The target is the flagellar protein FliT from Gammaproteobacteria.

Target sequence: MPSRQQHWEAIVALSRRMQSLAREGQWDEVTALELQRRNDMEAFFSRQVTADEAEFIAEGIREVMDLDRETMVRCAAAREETGKQAGVVHQGRRMEAAYNGNR

Starting nanobody, numbered sequentially along the chain like the target: QVQLVETGGGLVQPGGSLRLSCAASGFTFRDRFMGWARQVPGKGLEWVSYIFDEYLIFYQDSVKGRFTISRDNAKSTVYLQMNSLKPEDTAVYYCATWGPGSISLSGASSWGQGTQVTVSS

Folding the sequences together gives this model.
């Protein structure tokens, strides 16, 4: 059976796959993987985090945030090029700006 | 229905302190990442801090050492203690929550109406 750390590393790997797919412009697949990652994280965090695992979980969260920032920048650029509707861009712009302001 | 209500904003002089509170209802509070973001005048929205539990706590670099996030699961409340406040901290502060499977800032599922913090002499 996969260890809890192996389970966590598989979740983080989804973000690396999303980045790779975003670089190829495969936005439907990025969306599907985001949903998969969301479900896996929900299951993972249904159990209490312990002191022994906090370090590797925190490092993984930081990696996910960094990868998602790149993916969101690419997504916004692709949408702007195609002339996306203001409503969807408005919501994404708020969260994208928060990511960009952090580094 | 998810509800988040921020309180504790106000006007304070540089070097002062404020404590923000966010009362939450309509979801299983202890299972959610909670956090704060701020809308700085003339700039976009930026994240400030996240908390899941005593082990998973994150701060933006510009507030590390000055701000402390905490939560009280029994009261379904998250707090932001802001010390050594600077004019640059002037913003509308929003409480936010993410479902247990969504920790991306773009994936915030709900947030409050905001509370104004103004740091000025």
């Amino acid at each position: 059976m996969p260890s809890r750390q192996q389970h966590w590393e598989a979740i983080v790997a989804l973000s690396r796959r999303m980045q790779s797919l975003a670089r190829e412009g495969q936005w439907d697949e990025v969306t599907a993987l985001e949903l998969q990652r969301r479900n896996d994280m929900e299951a993972f965090f249904s159990r209490q985090v312990t002191a022994d695992e906090a370090e590797f979980i925190a490092e993984g969260i930081r990696e996910v945030m960094d990868l998602d920032r790149e993916t969101m920048v690419r997504c916004a650029a692709a949408r702007e090029e195609t002339g996306k509707q203001a409503g969807v861009v408005h919501q994404g712009r708020r969260m994208e700006a928060a990511y960009n302001g952090n580094r | 229905q998810v509800q988040l209500v921020e309180t504790g904003g106000g006007l304070v002089q540089p070097g002062g302190s404020l404590r923000l509170s966010c009362a939450a209802s309509g979801f299983t509070f202890r299972d959610r990442f909670m956090g704060w973001a701020r809308q700085v005048p003339g700039k976009g929205l930026e994240w400030v801090s996240y908390i899941f539990d005593e082990y998973l706590i994150f701060y933006q670099d510009s507030v590390k050492g000055r701000f402390t996030i905490s939560r009280d699961n029994a009261k379904s409340t998250v707090y932001l203690q802001m010390n050594s406040l600077k004019p640059e901290d002037t913003a509308v502060y929003y409480c936010a929550t993410w479902g247990p499977g969504s920790i991306s800032l773009s994936g915030a599922s709900s947030w409050g109406q905001g509370t104004q913090v103004t740091v000025s002499s």

All structures and mutation effects described here are computer predictions, not measurements.

## Candidate 1: D53E and L105I

D53E in CDR2 and L105I in CDR3 together make the modelled interaction weaker, so the starting nanobody remains the working design. Its Asp53 only grazes the target's Val49, while its Leu105 rests against the target's Ala98. Both mutations are conservative: one lengthens an acid, and the other moves a branch nearer the backbone. The candidate has no reliable pose to show which matters.

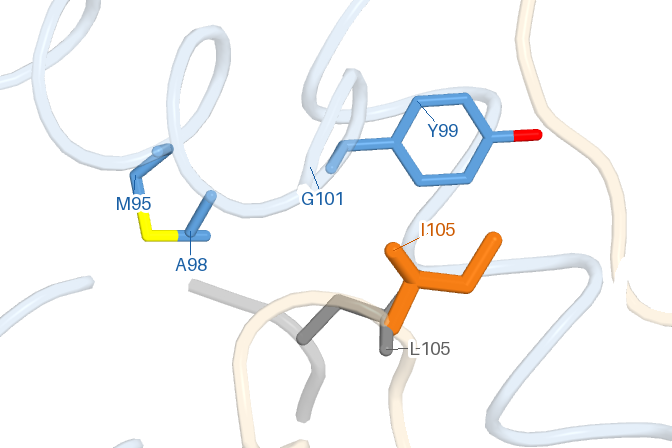
Binder mutation L105I near target Met95, Ala98 and Tyr99, with the old side chain gray, the new one orange and target residues blue. Each close-up shows one of several predicted models, with close polar atoms joined by dashes; the discussion ignores those that don't recur across predictions.

## Candidate 2: S104G

With S104G in CDR3, the modelled interaction is essentially unchanged, and the mutation is not kept. Binder Ser104 packs against and hydrogen-bonds to the target's Tyr99, whereas glycine merely brushes the target's Met65. The pose shifts and other contacts go, including a backbone hydrogen bond between binder Leu45 and target Ala98. These losses cost little, suggesting that the Tyr99 bond is dispensable.

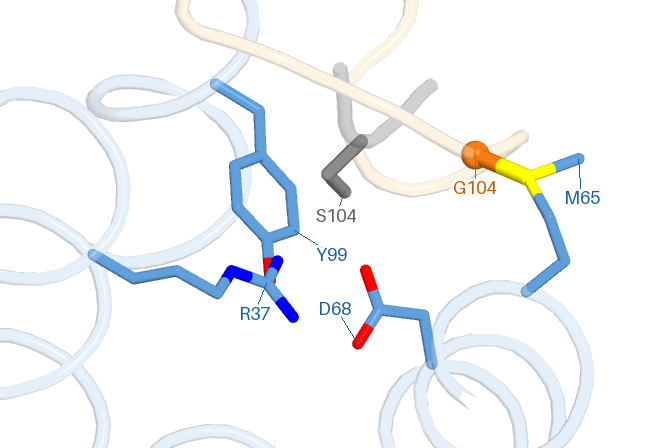
Binder mutation S104G with target Arg37, Met65, Asp68 and Tyr99.

## Candidate 3: Y50K and F52D

The modelled interaction gets weaker when Y50K and F52D are combined in CDR2, and both are dropped. In the working design, Tyr50 lies against the target's Met65 and Phe52 against its Phe45. The candidate cannot be placed with confidence, but charged groups are poor substitutes for aromatic rings on nonpolar partners, since burying a charge means stripping away its water. Either mutation, or both, could be responsible.

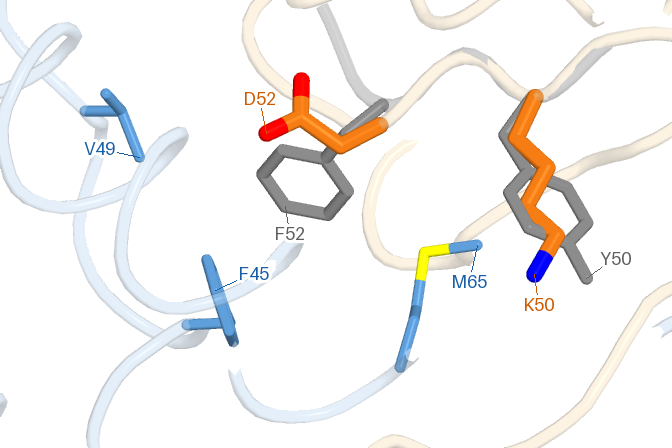
Binder mutations Y50K and F52D, laid onto the earlier pose, with target Phe45, Val49 and Met65.

## Candidate 4: L105I

On its own, L105I leaves the modelled interaction about level and is not adopted. The pose is too uncertain to tell whether isoleucine preserves leucine's contact with the target's Ala98. The comparison with candidate 1 is still informative: the weakening there probably comes from D53E, alone or in combination with L105I.

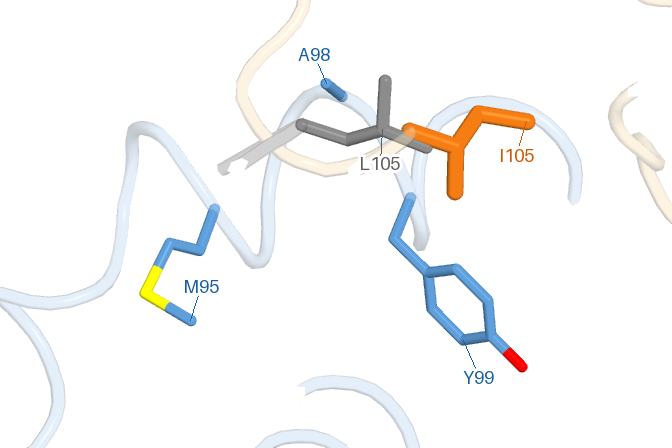
Binder mutation L105I beside target Met95, Ala98 and Tyr99.

## Candidate 5: F58I and P100R

F58I in CDR2 and P100R in CDR3 make the modelled interaction stronger, and this candidate becomes the working design. Binder Ile58 meets the same target residues as the phenylalanine it replaces: Ala58, Ile61 and Arg62. Binder Pro100 lies against the target's Glu42; arginine keeps that contact, extends to the target's Phe45 and hydrogen-bonds to its backbone. A long side chain with a hydrogen-bonding tip plausibly suits this mixed polar and nonpolar surface.

The pose also shifts. Binder Trp47 gains contact with target Arg62, Ser104 meets target Asp68, and the backbone of binder Gly101 hydrogen-bonds to target Glu42. Meanwhile, binder Phe52 leaves target Phe45, and the bond from binder Leu45 to target Ala98 is lost. The gain cannot be assigned to either mutation alone.

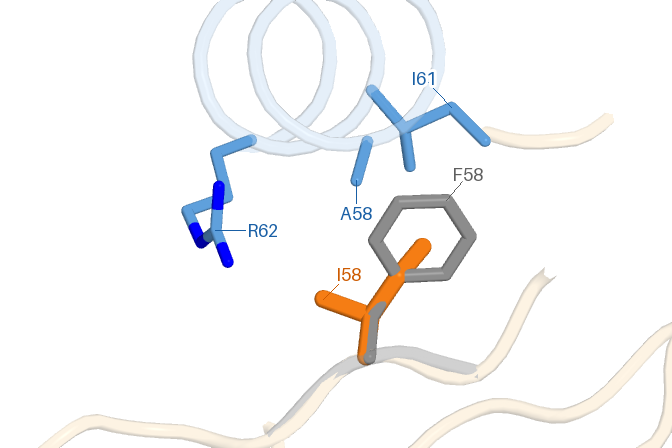
Binder mutation F58I, with the old binder laid onto the new pose, near target Ala58, Ile61 and Arg62.

## Candidate 6: S104E

S104E makes no appreciable difference to the modelled interaction and is set aside. In the working design, Ser104 now hydrogen-bonds to the target's Asp68. Glutamate forms a salt bridge with the target's Arg37, but also brings its negative charge close to the target's Glu34 and Asp68, and binder Gly101 loses its bond to target Glu42. Attraction and repulsion may roughly cancel.

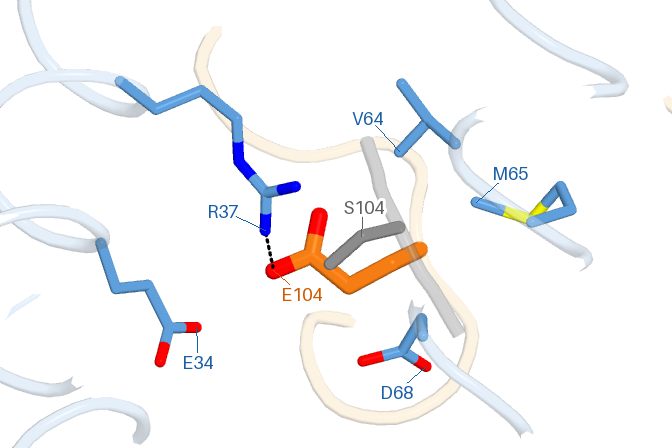
Binder mutation S104E among target Glu34, Arg37 and Asp68.

## Candidate 7: L56I and L105G

Pairing L56I in CDR2 with L105G gives a weaker modelled interaction, so the working design stands. Its Leu56 nestles in a hydrophobic patch formed by the target's Phe45, Val49, Ile57, Ala58 and Ile61, and its Leu105 now touches the target's Met72. Isoleucine may fit the patch less well because it branches earlier, while glycine removes a side chain and loosens CDR3. No dependable pose separates these possibilities.

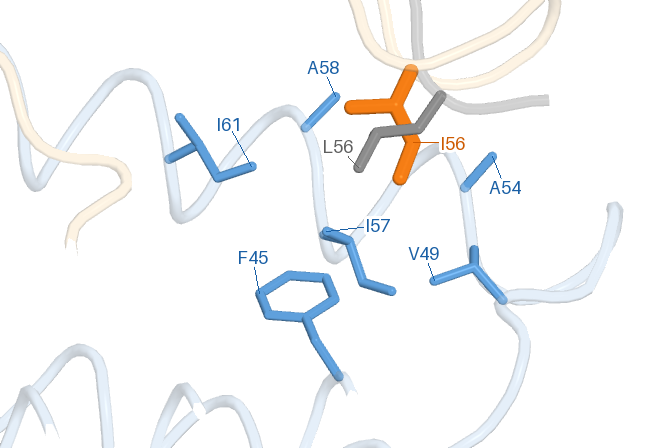
Binder mutation L56I with target Phe45, Val49, Ile57, Ala58 and Ile61.

## Candidate 8: I58V

After I58V, the modelled interaction holds steady, and the working design retains isoleucine. Valine is one carbon shorter but still reaches the target's Ala58, Ile61 and Arg62. Elsewhere, binder Trp47 gains a hydrogen bond to target Asp66. The position appears to need nonpolar contact without demanding an exact size.

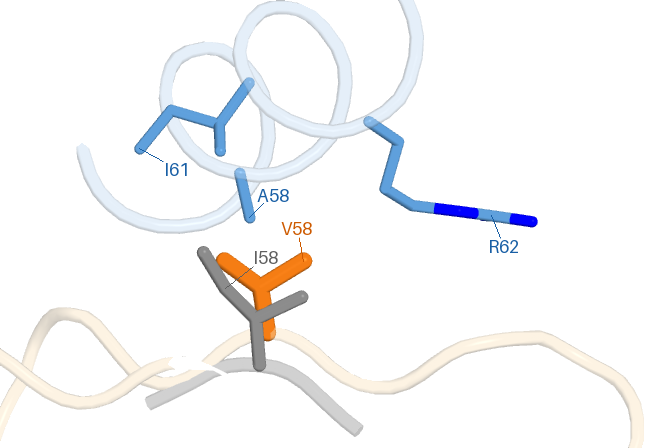
Binder mutation I58V against target Ala58, Ile61 and Arg62.

## Candidate 9: F52M

The modelled interaction stays much the same with F52M, which is not carried forward. In this pose, neither phenylalanine nor methionine makes a consistent contact with the target, which may explain the tolerance. Binder Tyr55 loses contact with target Thr50, and binder Gly101 its bond to target Glu42, without evident cost.

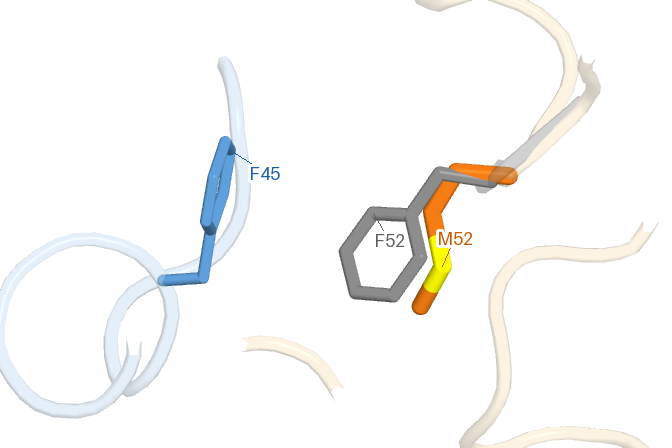
Binder mutation F52M near target Phe45.

## Candidate 10: Y59K and L105E

Y59K in CDR2 and L105E together leave the modelled interaction about where it was, and neither is kept. Binder position 59 only skims the target's Arg62, whether it holds tyrosine or lysine. Binder position 105 trades nonpolar contact with target Met72 for a salt bridge to target Arg69, and binder Asp61 pairs with target Arg62. Exposed salt bridges compete with water, which may be why they bring no net gain.

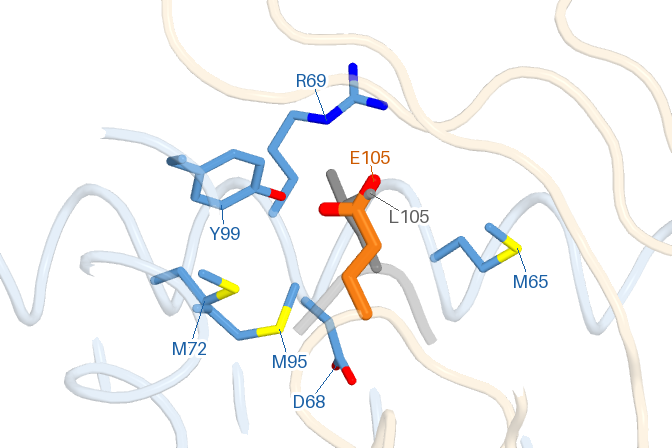
Binder mutation L105E with target Asp68, Arg69 and Met72.

## Candidate 11: S106F

S106F in CDR3 neither strengthens nor weakens the modelled interaction noticeably, so serine stays. Binder Ser106 touches the target's Met72, and the larger ring covers both Met72 and Asp68. As the pose shifts, binder Ile103 meets target Phe45 and binder Asp61 pairs with target Arg62, while the bond from binder Gly101 to target Glu42 disappears. Extra hydrophobic bulk seems to offer no advantage here.

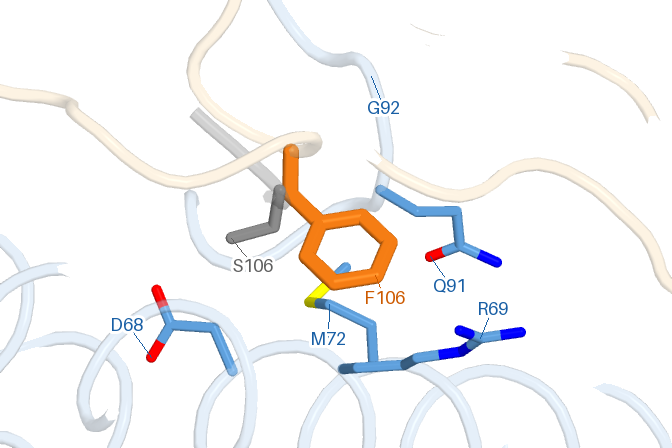
Binder mutation S106F beside target Asp68 and Met72.

## Candidate 12: G101L and L105V

Two CDR3 mutations, G101L and L105V, weaken the modelled interaction and are discarded. In the working design, the Gly101 backbone hydrogen-bonds to the target's Glu42, and Leu105 contacts its Met72. No trustworthy pose emerges for the candidate. Other candidates lose the Glu42 bond without penalty, so crowding by the new leucine or an altered loop shape is a likelier explanation. Valine may also contribute.

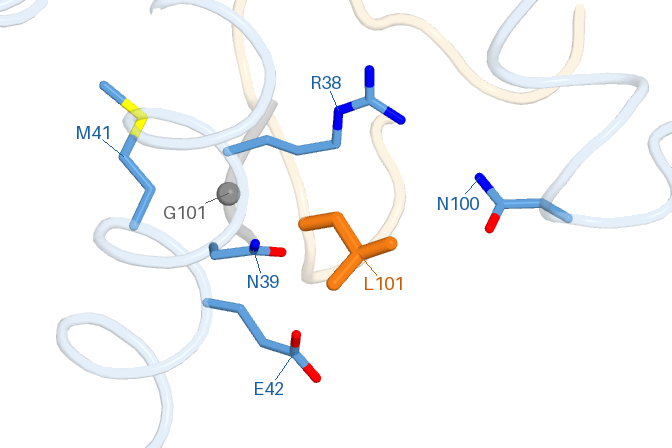
Binder mutation G101L near target Arg38, Met41 and Glu42.

## Candidate 13: S109D

With S109D in CDR3, the modelled interaction shows no real change, and the mutation is left behind. Neither serine nor aspartate touches the target persistently, so the added charge has no steady partner. Elsewhere, binder Trp47 bonds to target Asp66 and binder Asp61 pairs with target Arg62, while binder Tyr55 slips off target Thr50.

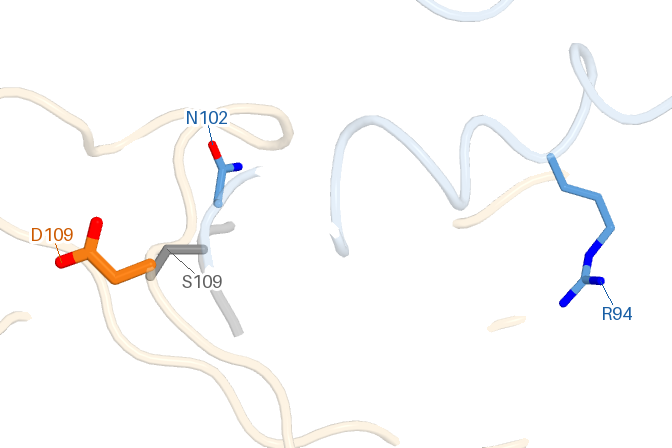
Binder mutation S109D with target Arg94 and Asn102.

## Candidate 14: F52I and S110T

Combining F52I with S110T in CDR3 yields a similar modelled interaction, and the working design is unchanged. Neither original residue has a stable target contact; isoleucine just reaches the target's Ile61, and threonine finds no regular partner. In the shifted pose, binder Leu56 exchanges target Phe45 for Ala54. The binder's Tyr59 backbone and Asp61 engage target Arg62, while its Gly101 releases target Glu42. These exchanges appear to balance.

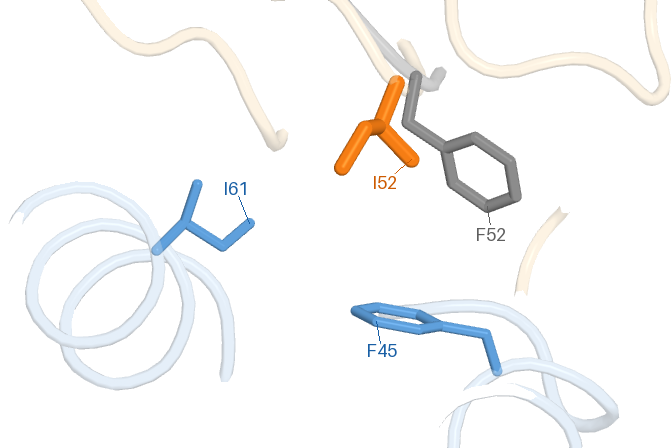
Binder mutation F52I near target Phe45 and Ile61.

## Candidate 15: S106E

The modelled interaction gets stronger with S106E, which joins F58I and P100R in the working design. Glutamate lies against the target's Met72, as serine does, and no new salt bridge appears. Binder Gly101 loses its bond to target Glu42, and binder Ile103 its contact with target Met41. The contacts do not explain this gain, and the result with phenylalanine argues against size alone.

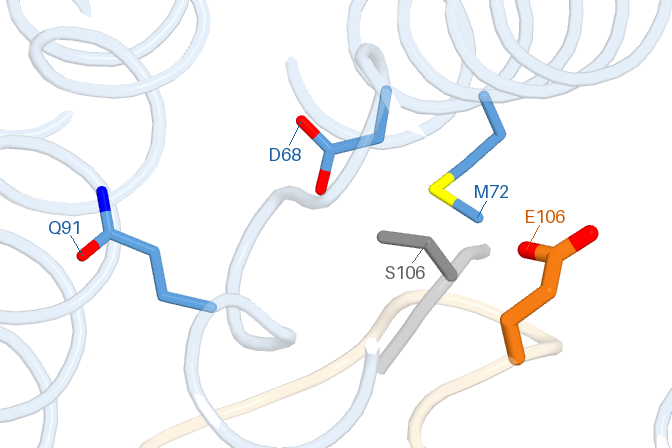
Binder mutation S106E with target Asp68, Met72 and Gln91.

## Candidate 16: L56Y and L105V

L56Y together with L105V makes the modelled interaction much weaker, and neither is retained. Binder Leu105 has no lasting target contact in the current working design, whereas Leu56 still occupies the patch around the target's Phe45, Val49, Ile57, Ala58 and Ile61. A rigid ring with a hydroxyl could be too large or too polar for that space. This remains an inference, because the pose is unresolved and L105V is not tested alone.

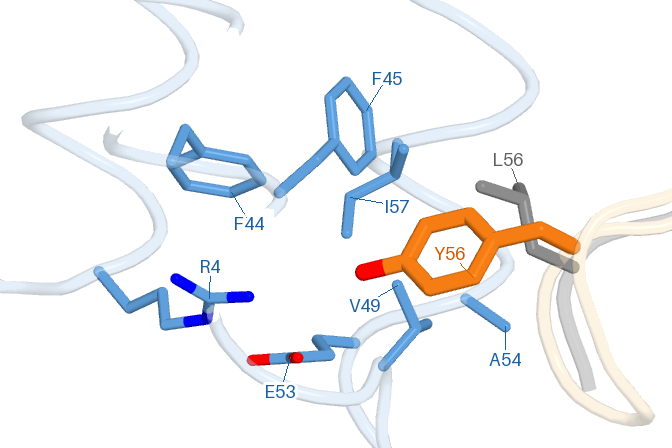
Binder mutation L56Y, laid onto the earlier pose, with target Phe45, Val49, Ala54 and Ile57.

## Candidate 17: I57V and G101L

With I57V in CDR2 and G101L, the modelled interaction becomes far weaker, and the working design stays as it is. Binder Ile57 makes no sustained target contact, while Gly101 lightly touches the target's Arg38, Met41 and Glu42. The candidate has no credible pose. G101L is shared with candidate 12, which suggests that this close approach leaves little room for a side chain, although neither candidate isolates it.

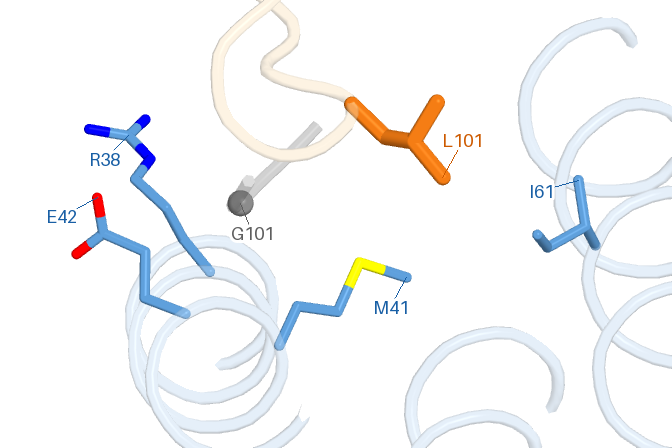
Binder mutation G101L, laid onto the earlier pose, with target Arg38, Met41 and Glu42.

## Candidate 18: D53N

D53N strengthens the modelled interaction and enters the working design. Binder Asp53 hydrogen-bonds to the backbone of the target's Val49; asparagine preserves that bond and adds one to the target's Gln48. Its neutral amide is about the same size as aspartate's carboxylate but can donate as well as accept hydrogen bonds, which probably suits this target loop. Glutamate, in candidate 1, instead keeps the charge and adds length.

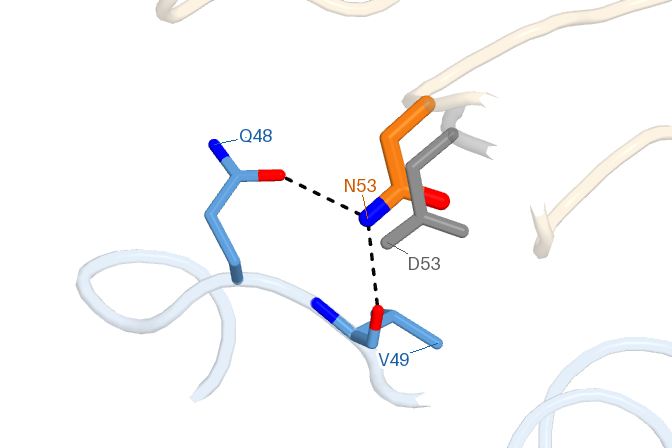
Binder mutation D53N beside target Gln48 and Val49.

## What the target asks of a binder

The best design carries D53N, F58I, P100R and S106E. Its modelled interaction is far stronger than that of the starting nanobody, and its interface is predicted with moderate confidence.

Final sequence: QVQLVETGGGLVQPGGSLRLSCAASGFTFRDRFMGWARQVPGKGLEWVSYIFNEYLIIYQDSVKGRFTISRDNAKSTVYLQMNSLKPEDTAVYYCATWGRGSISLEGASSWGQGTQVTVSS

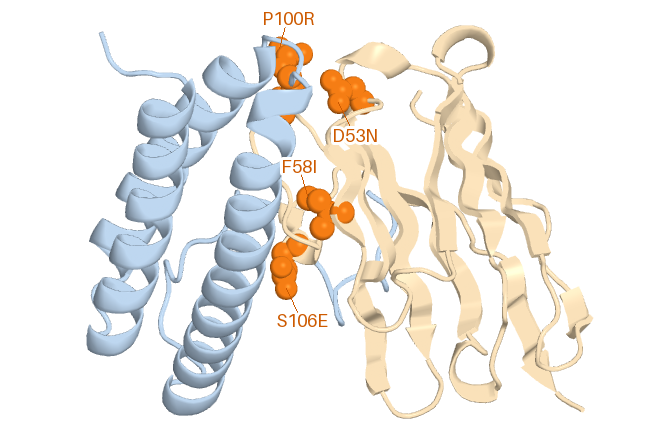
The whole final complex, with the target pale blue, the binder pale orange and the side chains that differ from the start as orange spheres.

The predictions favor nonpolar coverage of the target's helical surface around Phe45, Ile61 and Met65. Binder Leu56 sits against target Val49, Ile57, Ala58 and Ile61, with isoleucine or valine suiting binder position 58 alongside it. Binder Phe33 and Ile103 also meet target Ile61, while Trp47 and Tyr50 cover target Met65. Binder Phe52 again touches target Phe45 in the final model, though other nonpolar residues are tolerated there in an earlier design.

Around this core, the predictions favor a short neutral amide at binder position 53, facing the target's Gln48 and Val49, and glutamate at position 106, beside the target's Met72. Arginine at binder position 100, introduced together with Ile58, spans the target's Glu42, Phe45 and Ser46.

They argue for keeping binder Leu56 and Gly101, and against charges in place of Tyr50 and Phe52 or glutamate at position 53, although each warning rests on paired mutations. Additional salt bridges from binder positions 104 and 105, or an aromatic ring at 106, bring no predicted benefit.